# Reading side-chain swaps in an antibody against a lipoprotein

The target is a lipoprotein, or possibly one domain of it, and the binder is an antibody Fv. All complexes here are modeled, so structures and binding outcomes are predictions rather than measurements.

Target sequence: MAAVLVGQFHARDAEGRVYSVHEFQESDPAQGDLAGSAPTTTYKLAIGDRVEKLEGDEFKLIQSGTILVRESQTTLAS

Starting design: VH: QVQLVQSGAEMKKPGASVKVSCKASGYNFNTHNIHWVRQAPGQGLEWMGWIYPKYGDTNYAQKFQDWVTMTRDTSINTAYMELRLRSDDTAVYYCARIRYSKGQYGYDDWGQGTLVTVSS VL: DIQMTQSPSFLSASVGDRVTITCRASQGIYNLLAWYQQKPGKAPKLLIYAADNLQRGVPSRFGGSGSGTEFTLTISSLQPEDFATYYCQQHDSLPGTFGPGTKVEIK

Predicted complex (target, then binder):
């Protein structure tokens, strides 16, 4: 069973670089009901680089340790 | 030196399945995604999905969700793409390791491609 | 899915010419766009990522620009080895959609 995409947001590192972070939930009621009853949430870039959720709006690229800050995707109405 | 070596060409009929292998060397196979991309003759590139070998988790393009299975065997550093074939699935299938950033540089390593021909 | 288009579909140019290829996305993708080169019978090769970052080992005559929905790949002085098809790919949303390609021939 592949993980289900449930969200997407953009985040920036300290240098202002943009990252597209995708939120996945793994839920397999037919198979994965042992021990781990709650869905597991994971975060990845569009190209699959793994991201760890920290506190608040902060996230971490696992391989580099780069800290990302989640942005609100607000389009201002004019 | 990073290498991705794919299995040889296949000729199949619609309704059959094909399993293409991609053997990796020269890096830590477990911690880098493997992407699968195909190209029909005379056509452009089409992303199919990726697998993360350490945990075996996958993400498929919706078009392929019910048709493709990506797996791996970490003991032999090999990724697999299995596809239940339809008549329009003739293509060259590539595996690739793609990362846009490691410090200030990315990398991309591609297999040589595997031609799968589907004929009735 | 984000639709990607490219223009032109085909071009022919002389060695030394400046060549510009355009890629457009159906919605804003920030700068999350890559460019690939593919020669006949070979796998694609990454040239540029995040719109304007040159991949290691790629000649400096290649450059990229753009953001939002419109992006360009420029070859400042076309060389004989630049005969290839060029693809853009967005990496903002899954599935990472490729453009249809631009074939470049050298006169």
């Amino acid at each position: 069973m592949a993980a289900v995409l449930v969200g997407q947001f953009h985040a920036r590192d300290a240098e202002g670089r943009v990252y597209s972070v995708h939120e996945f939930q793994e839920s397999d009621p037919a198979q994965g009901d042992l021990a781990g009853s709650a869905p597991t949430t994971t975060y990845k870039l569009a190209i699959g680089d793994r991201v760890e959720k920290l506190e608040g709006d902060e996230f971490k690229l696992i391989q580099s340790g780069t800290i990302l800050v989640r942005e609100s995707q607000t389009t201002l109405a004019s | 030196q990073v290498q991705l070596v794919q299995s040889g060409a296949e000729m199949k009929k619609p309704g059959a399945s094909v399993k293409v292998s991609c053997k990796a060397s020269g890096y830590n196979f477990n911690t880098h995604n493997i992407h699968w991309v195909r190209q029909a003759p005379g056509q452009g590139l089409e992303w199919m999905g990726w697998i993360y070998p350490k945990y075996g988790d996958t993400n498929y393009a919706q078009k392929f969700q019910d048709w493709v299975t990506m797996t791996r065997d970490t003991s032999i550093n090999t990724a697999y793409m299995e596809l239940r074939l339809r008549s329009d699935d003739t293509a060259v299938y590539y595996c690739a390791r793609i990362r846009y950033s490691k410090g200030q540089y990315g990398y991309d390593d591609w297999g040589q491609g595997t031609l799968v021909t589907v004929s009735s | 899915d984000i639709q990607m288009t490219q223009s032109p579909s085909f071009l022919s140019a002389s060695v030394g010419d400046r060549v510009t290829i355009t890629c457009r996305a159906s919605q804003g993708i920030y700068n999350l766009l890559a460019w690939y080169q593919q020669k006949p019978g070979k796998a694609p090769k990454l040239l540029i990522y995040a719109a304007d970052n040159l991949q290691r080992g790629v000649p400096s005559r290649f450059g990229g620009s753009g953001s939002g929905t419109e992006f360009t790949l420029t070859i400042s002085s076309l060389q004989p080895e630049d005969f290839a098809t060029y693809y853009c790919q967005q990496h903002d949303s899954l599935p990472g959609t490729f453009g249809p390609g631009t074939k470049v021939e050298i006169k």

Numbering runs sequentially along each chain. Binder residues carry a VH or VL label, and unlabeled residues are the target's.

In the starting design, VH covers the target loop from Ala46 to Arg50. VH Asn33 and VH His35 hydrogen-bond to its backbone, VH Tyr100 rests on Ile47, and VH Asp57 forms salt bridges with Lys44 and Arg50. VL lies across the neighboring strands, touching Gln8, His10, Val18, Ser20, His22 and Phe24. Each variant is made from, and compared with, the best design so far.

## VH Asn59 to Trp

Problem: Is the VH Asn59 to Trp variant predicted to be a stronger binder?

Solution: Yes, stronger. This CDR-H2 position lies against Phe24, on a target strand, before and after the swap. A broad indole probably covers that phenyl ring better than a small polar amide can. The swap is carried forward.

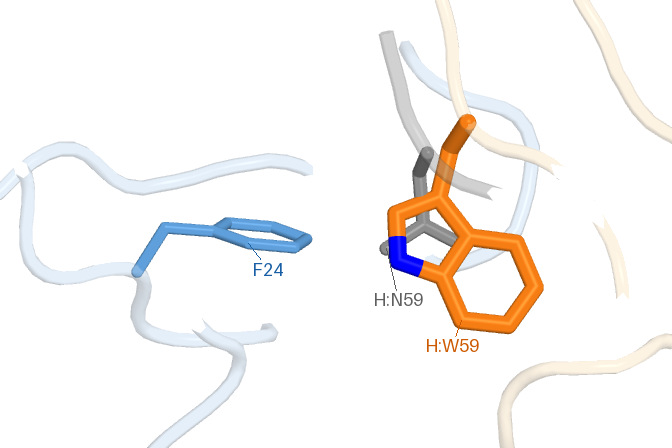
VH Asn59 to Trp beside Phe24, with the old side chain gray, the new one orange and target residues blue. These views use one predicted model apiece and draw its polar contacts as dashes; some don't hold up in repeat predictions, and the text doesn't count them.

## VH His35 to Asn and VH Trp59 to Tyr

Problem: Assuming this double variant were built, would it beat the best design so far?

Solution: Probably not; they are predicted to be even. In CDR-H1, VH Asn35 preserves the hydrogen bond to the Ile47 backbone but gives up the histidine's packing. VH Tyr59 still meets Phe24. Both swaps conserve some chemistry, which may explain the tie. Neither is kept.

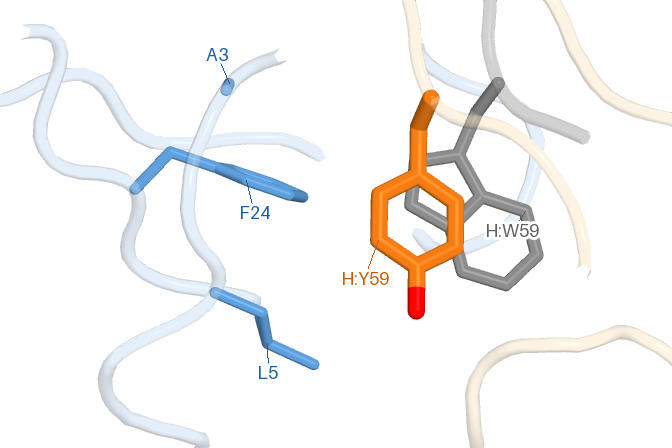
VH Trp59 to Tyr, with Ala3, Leu5 and Phe24.

## VL Tyr30 to Asn and VL Leu94 to Asn

Problem: Briefly, what do these swaps do to predicted binding?

Solution: They impair it severely, leaving no reliable pose. VL Tyr30 in CDR-L1 normally covers His10 and Val18, while VL Leu94 in CDR-L3 nestles against His22, Phe24 and Ala46. Small amides probably replace that nonpolar surface poorly, though the blame cannot be divided. Both are dropped.

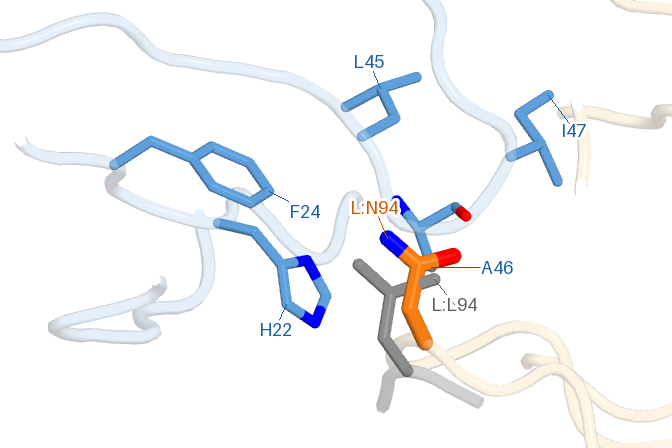
VL Leu94 to Asn, overlaid on the earlier pose near His22, Phe24 and Ala46.

## VH Tyr52 to Phe

Problem: Classify the predicted effect of VH Tyr52 to Phe on binding as increased, decreased or unchanged.

Solution: Increased. This CDR-H2 ring lies against Arg50 with or without its hydroxyl, and VH His32 now packs and hydrogen-bonds with Gln63. Shedding a polar group with no evident target partner may let the loops settle better. VH Phe52 joins VH Trp59 in the best design so far.

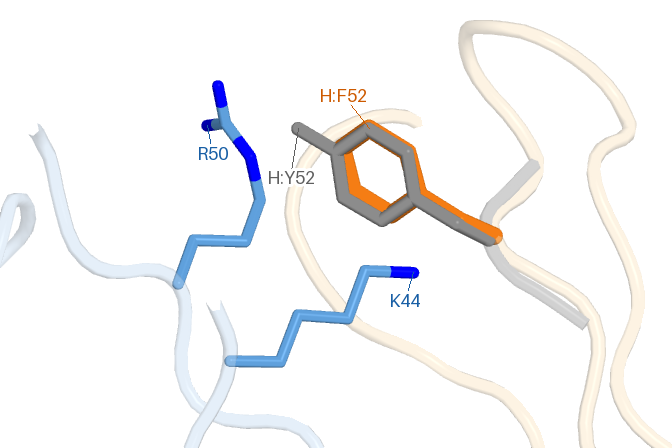
VH Tyr52 to Phe near Lys44 and Arg50, with the old binder overlaid on the new pose.

## VH Gln104 to Asp and VL Leu32 to Met

Problem: Is this double variant expected to be a stronger binder?

Solution: No, it is expected to be far weaker. VH position 104, in CDR-H3, has no lasting target contact either way. VL Met32, in CDR-L1, retains the leucine's contacts with Val18 and Ser20 and adds Tyr19. Elsewhere, VH Trp50 gains a hydrogen bond to the Ala46 backbone and VH His32 loses its packing on Gln63. These changes do not explain so large a loss. Neither swap stays.

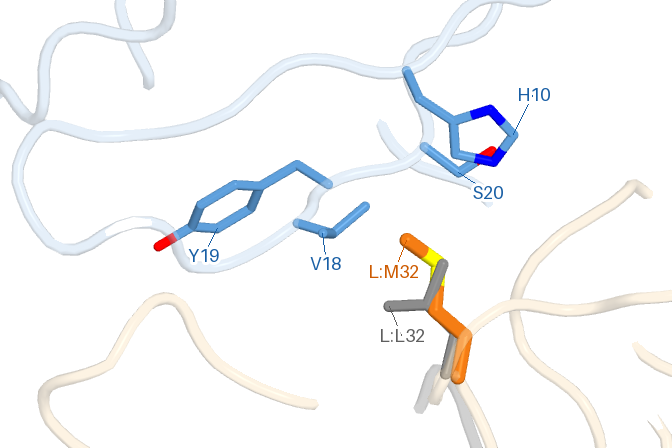
VL Leu32 to Met, with His10, Val18, Tyr19 and Ser20.

## VL Leu32 to Arg

Problem: If the VL Leu32 to Arg variant were built, would it outbind the best design so far?

Solution: Probably not; it is predicted to fall far short, with no dependable placement on the target. The leucine fits against Val18 and Ser20, where a long, charged side chain is likely hard to bury. The leucine stays.

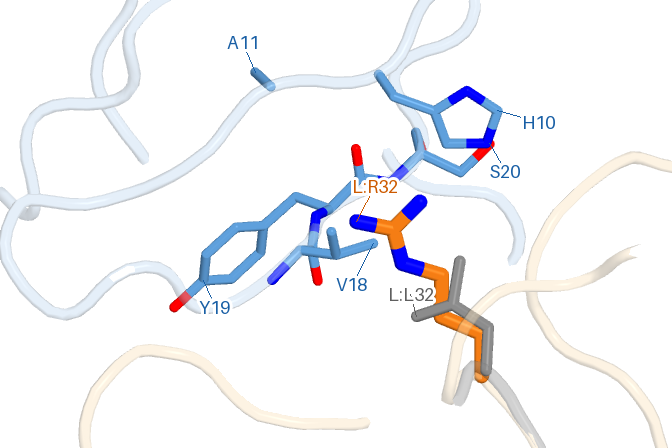
VL Leu32 to Arg, overlaid on the earlier pose near Val18 and Ser20.

## VL Ser93 to Asn

Problem: In short, how does VL Ser93 to Asn affect modeled binding?

Solution: It impairs it. Either residue at this CDR-L3 position only grazes Gln8, His22 and Ala46. Next door, however, VL Asp92 loses its backbone hydrogen bonds to Gln8 and His22, suggesting that the larger side chain disturbs the loop in this pose. The swap is dropped.

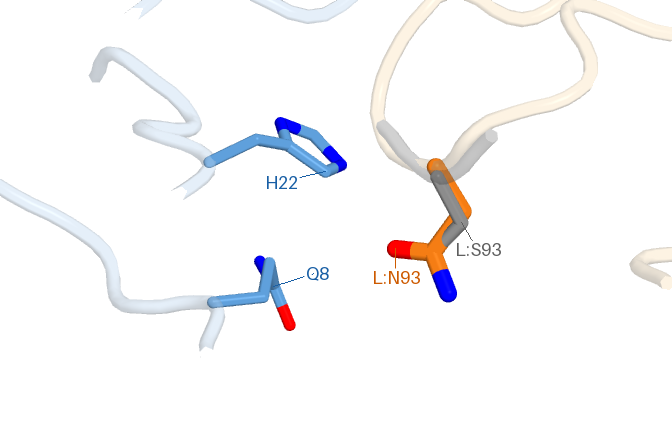
VL Ser93 to Asn, with Gln8 and His22.

## VL Tyr30 to Gly

Problem: Does VL Tyr30 to Gly leave predicted binding increased, decreased or unchanged?

Solution: Sharply decreased, and the pose becomes uncertain. Glycine removes the ring covering His10 and Val18 and may also loosen CDR-L1. Made alone, this swap shows that the tyrosine matters in its own right, and it is retained.

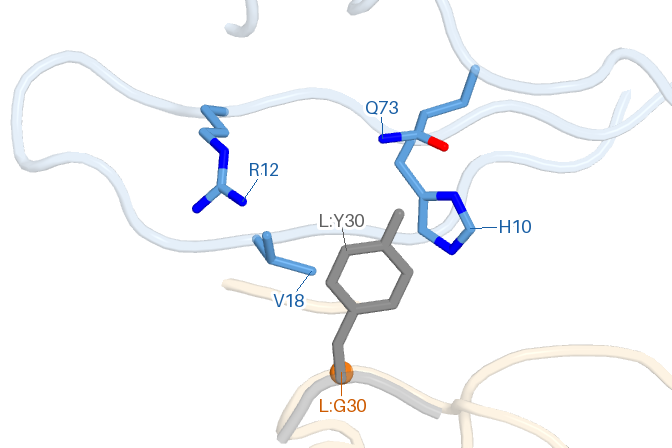
VL Tyr30 to Gly, overlaid on the earlier pose near His10, Arg12 and Val18.

## VH Tyr55 to His and VH Lys102 to Gly

Problem: Does this pair make a stronger predicted binder?

Solution: No, a weaker one. Neither original residue holds a steady target contact in the best design so far. VH His55 in CDR-H2 brushes Arg50, the VH Gly102 backbone in CDR-H3 hydrogen-bonds to Tyr19, and VH Arg99 gains a salt bridge with Asp49. Against that, VL Asp92 loses its backbone bond to His22. The contacts leave the decline unexplained, and both swaps are discarded.

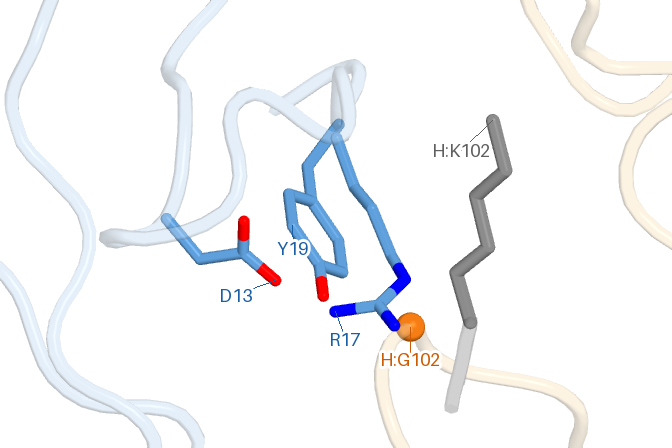
VH Lys102 to Gly, with Asp13, Arg17 and Tyr19.

## VH Trp59 to Arg

Problem: Assuming the VH Trp59 to Arg variant were made, would it beat the best design so far?

Solution: Probably not; its predicted binding is much poorer. Arginine still reaches Phe24 and adds a hydrogen bond to the Ala3 backbone. Despite other gains, the salt bridge from VH Asp57 to Lys44 disappears, as does the packing of VL Leu94 on Phe24. A neutral aromatic seems to suit this patch better than a flexible cation. Tryptophan stays.

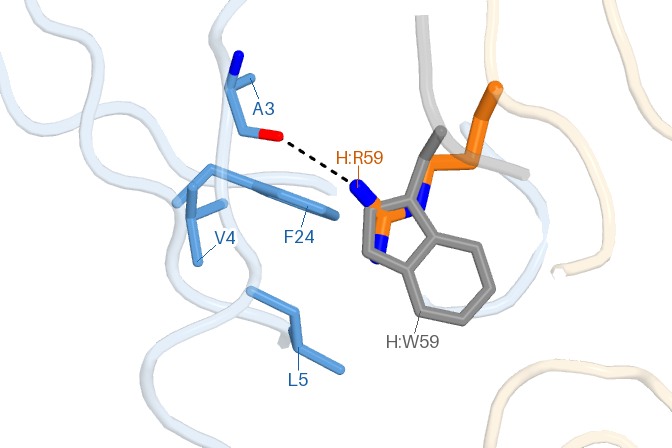
VH Trp59 to Arg, with Ala3, Val4, Leu5 and Phe24.

## VL His91 to Lys

Problem: Briefly, what does VL His91 to Lys mean for computed binding?

Solution: It impairs it greatly, and no trustworthy pose emerges. This CDR-L3 histidine presses against Ile47. Lysine would put a charge beside that hydrocarbon side chain, probably with nothing to compensate for lost hydration. The swap is not kept.

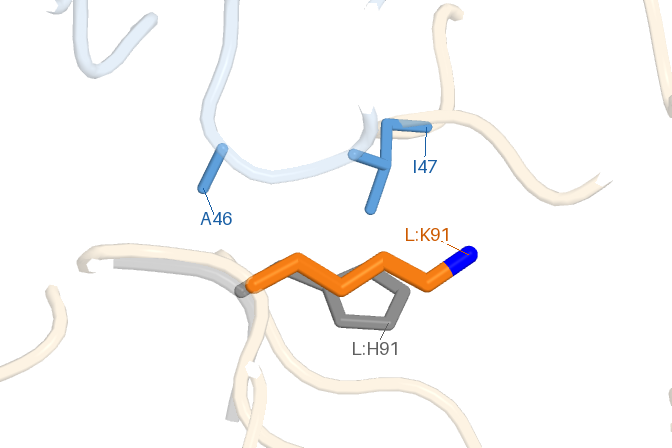
VL His91 to Lys, overlaid on the earlier pose beside Ala46 and Ile47.

## VL Asp92 to Ser

Problem: Classify predicted binding after VL Asp92 to Ser as increased, decreased or unchanged.

Solution: Greatly decreased. This CDR-L3 aspartate bonds to His10 and Ser20 through its side chain, and to Gln8, Ser20 and His22 through its backbone. Serine keeps only the His10 bond and the backbone bond to Ser20. The carboxylate probably helps hold the loop against the strands, and new contacts elsewhere do not compensate. Aspartate remains.

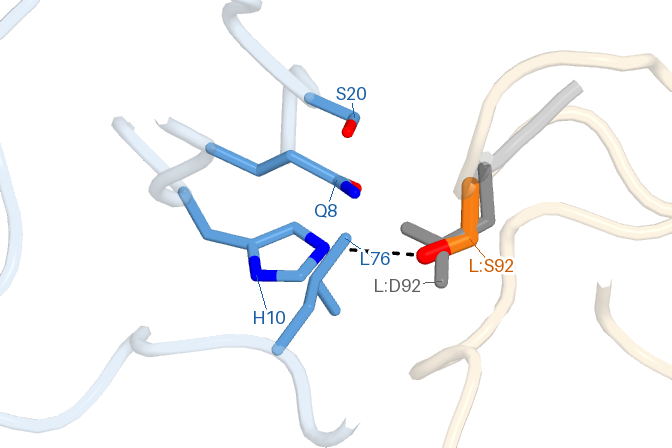
VL Asp92 to Ser, with Gln8, His10 and Ser20.

## VH Trp50 to Leu

Problem: Is the VH Trp50 to Leu variant a stronger binder in the model?

Solution: No, it is much weaker. This CDR-H2 tryptophan spans Phe24, Lys44, Ala46, Ile47 and Gly48, whereas leucine just skims Ile47 and Gly48. VL Leu94 also slips off Phe24. Other residues close in on Ile47 but apparently cannot replace the indole's breadth. The swap is dropped.

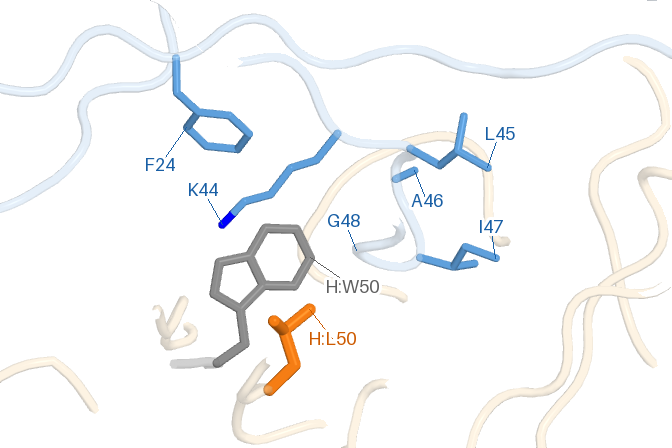
VH Trp50 to Leu, with Phe24 and the stretch from Lys44 to Gly48.

## VH Tyr55 to Arg

Problem: Would the VH Tyr55 to Arg variant, if built, bind better than the best design so far?

Solution: Probably not; it is predicted to do far worse, without a convincing pose. The tyrosine has no steady target contact here, so lost contacts cannot explain the result. Repulsion from Arg50, which it touches in the starting design, is one possibility. Tyrosine stays.

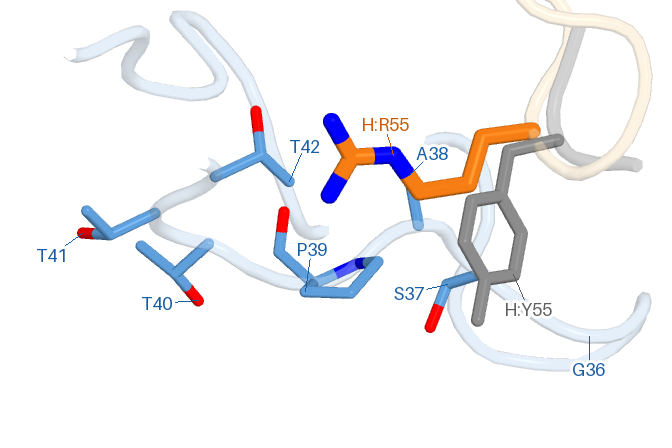
VH Tyr55 to Arg, overlaid on the earlier pose with target residues Gly36 to Thr42.

## VL Tyr30 to Gln and VL Asp92 to Met

Problem: In brief, how do these swaps affect expected binding?

Solution: They impair it badly, and the binder's position becomes unreliable. Together they remove the ring over His10 and Val18 and the carboxylate bonded to His10 and Ser20. Earlier single swaps find both positions sensitive, so either could contribute. Neither is kept.

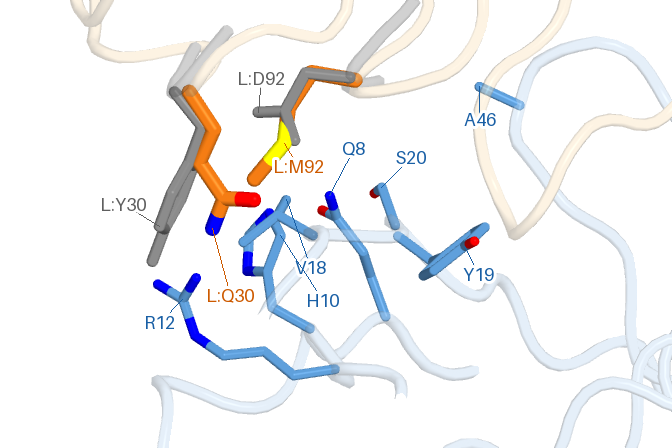
VL Asp92 to Met and VL Tyr30 to Gln, overlaid on the earlier pose near Gln8, His10, Val18 and Ser20.

## VH Asn33 to Pro and VH Tyr100 to Leu

Problem: Is modeled binding increased, decreased or unchanged by this pair?

Solution: Increased. VH Pro33 in CDR-H1 still sits on Gly48, and VH Leu100 in CDR-H3 on Ile47, but the pose shifts. VH Phe52 moves from Arg50 to Gln63, where VH Thr31 now packs and VH His32 lets go. VH Trp50 gains a hydrogen bond to the Ala46 backbone. Compact nonpolar residues may fit this loop more snugly, though neither swap can be credited alone. Both are carried forward.

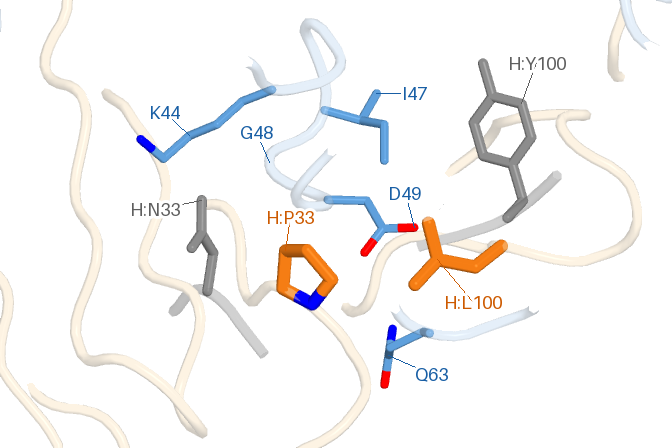
VH Tyr100 to Leu and VH Asn33 to Pro, with Ile47, Gly48, Asp49 and Gln63.

## VL Ser93 to Asn in the shifted pose

Problem: Is the VL Ser93 to Asn variant predicted to be a stronger binder on this background?

Solution: No, it is predicted to bind about as well. Serine and asparagine both hydrogen-bond to Gln8 here, and VL Asp92 gains a bond to Ser20 rather than losing any. The shifted pose seems to accommodate a swap that is costly in the earlier one. Serine stays.

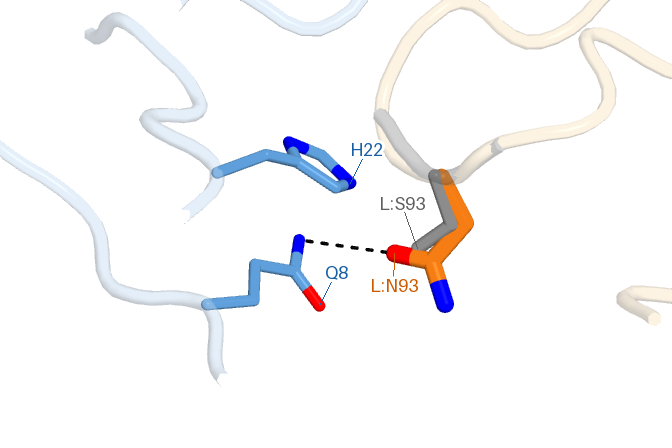
VL Ser93 to Asn, with Gln8 and His22.

## The final design

The best design overall carries VH Asn33 to Pro, VH Tyr52 to Phe, VH Asn59 to Trp and VH Tyr100 to Leu. It is predicted to bind far better than the starting design, with a confidently modeled interface.

Final design: VH: QVQLVQSGAEMKKPGASVKVSCKASGYNFNTHPIHWVRQAPGQGLEWMGWIFPKYGDTWYAQKFQDWVTMTRDTSINTAYMELRLRSDDTAVYYCARIRLSKGQYGYDDWGQGTLVTVSS VL: DIQMTQSPSFLSASVGDRVTITCRASQGIYNLLAWYQQKPGKAPKLLIYAADNLQRGVPSRFGGSGSGTEFTLTISSLQPEDFATYYCQQHDSLPGTFGPGTKVEIK

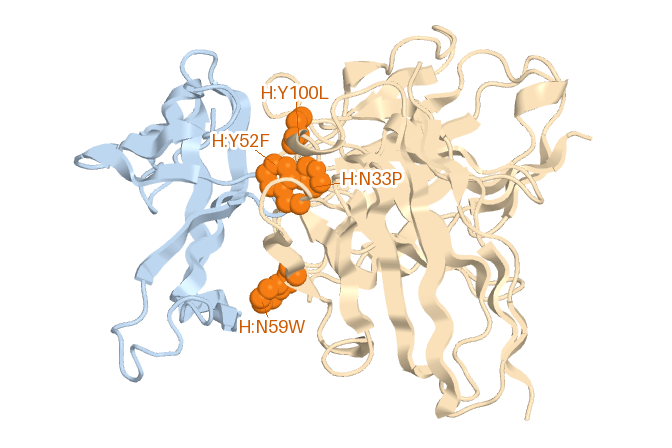
The whole final complex, with the target pale blue, the binder pale orange and side chains that differ from the start as orange spheres.

## What this target wants

The predictions favor close packing around Ile47 and Gly48, with a broad indole at VH position 50, histidine at VL position 91, and VH Pro33 and VH Leu100 as a pair. Phe24 prefers an aromatic at VH position 59, and VH position 52 does better without its hydroxyl.

Across the strands, they favor VL Tyr30 over His10 and Val18, VL Leu32 against Val18, and VL Asp92 for hydrogen bonding. VL Leu94 also packs here, though it is never tested alone.

They disfavor shrinking VH Trp50, VL Tyr30 or VL Asp92. They also disfavor the positive charges tried at VH positions 55 and 59 and VL positions 32 and 91, even where the swap brings a new hydrogen bond.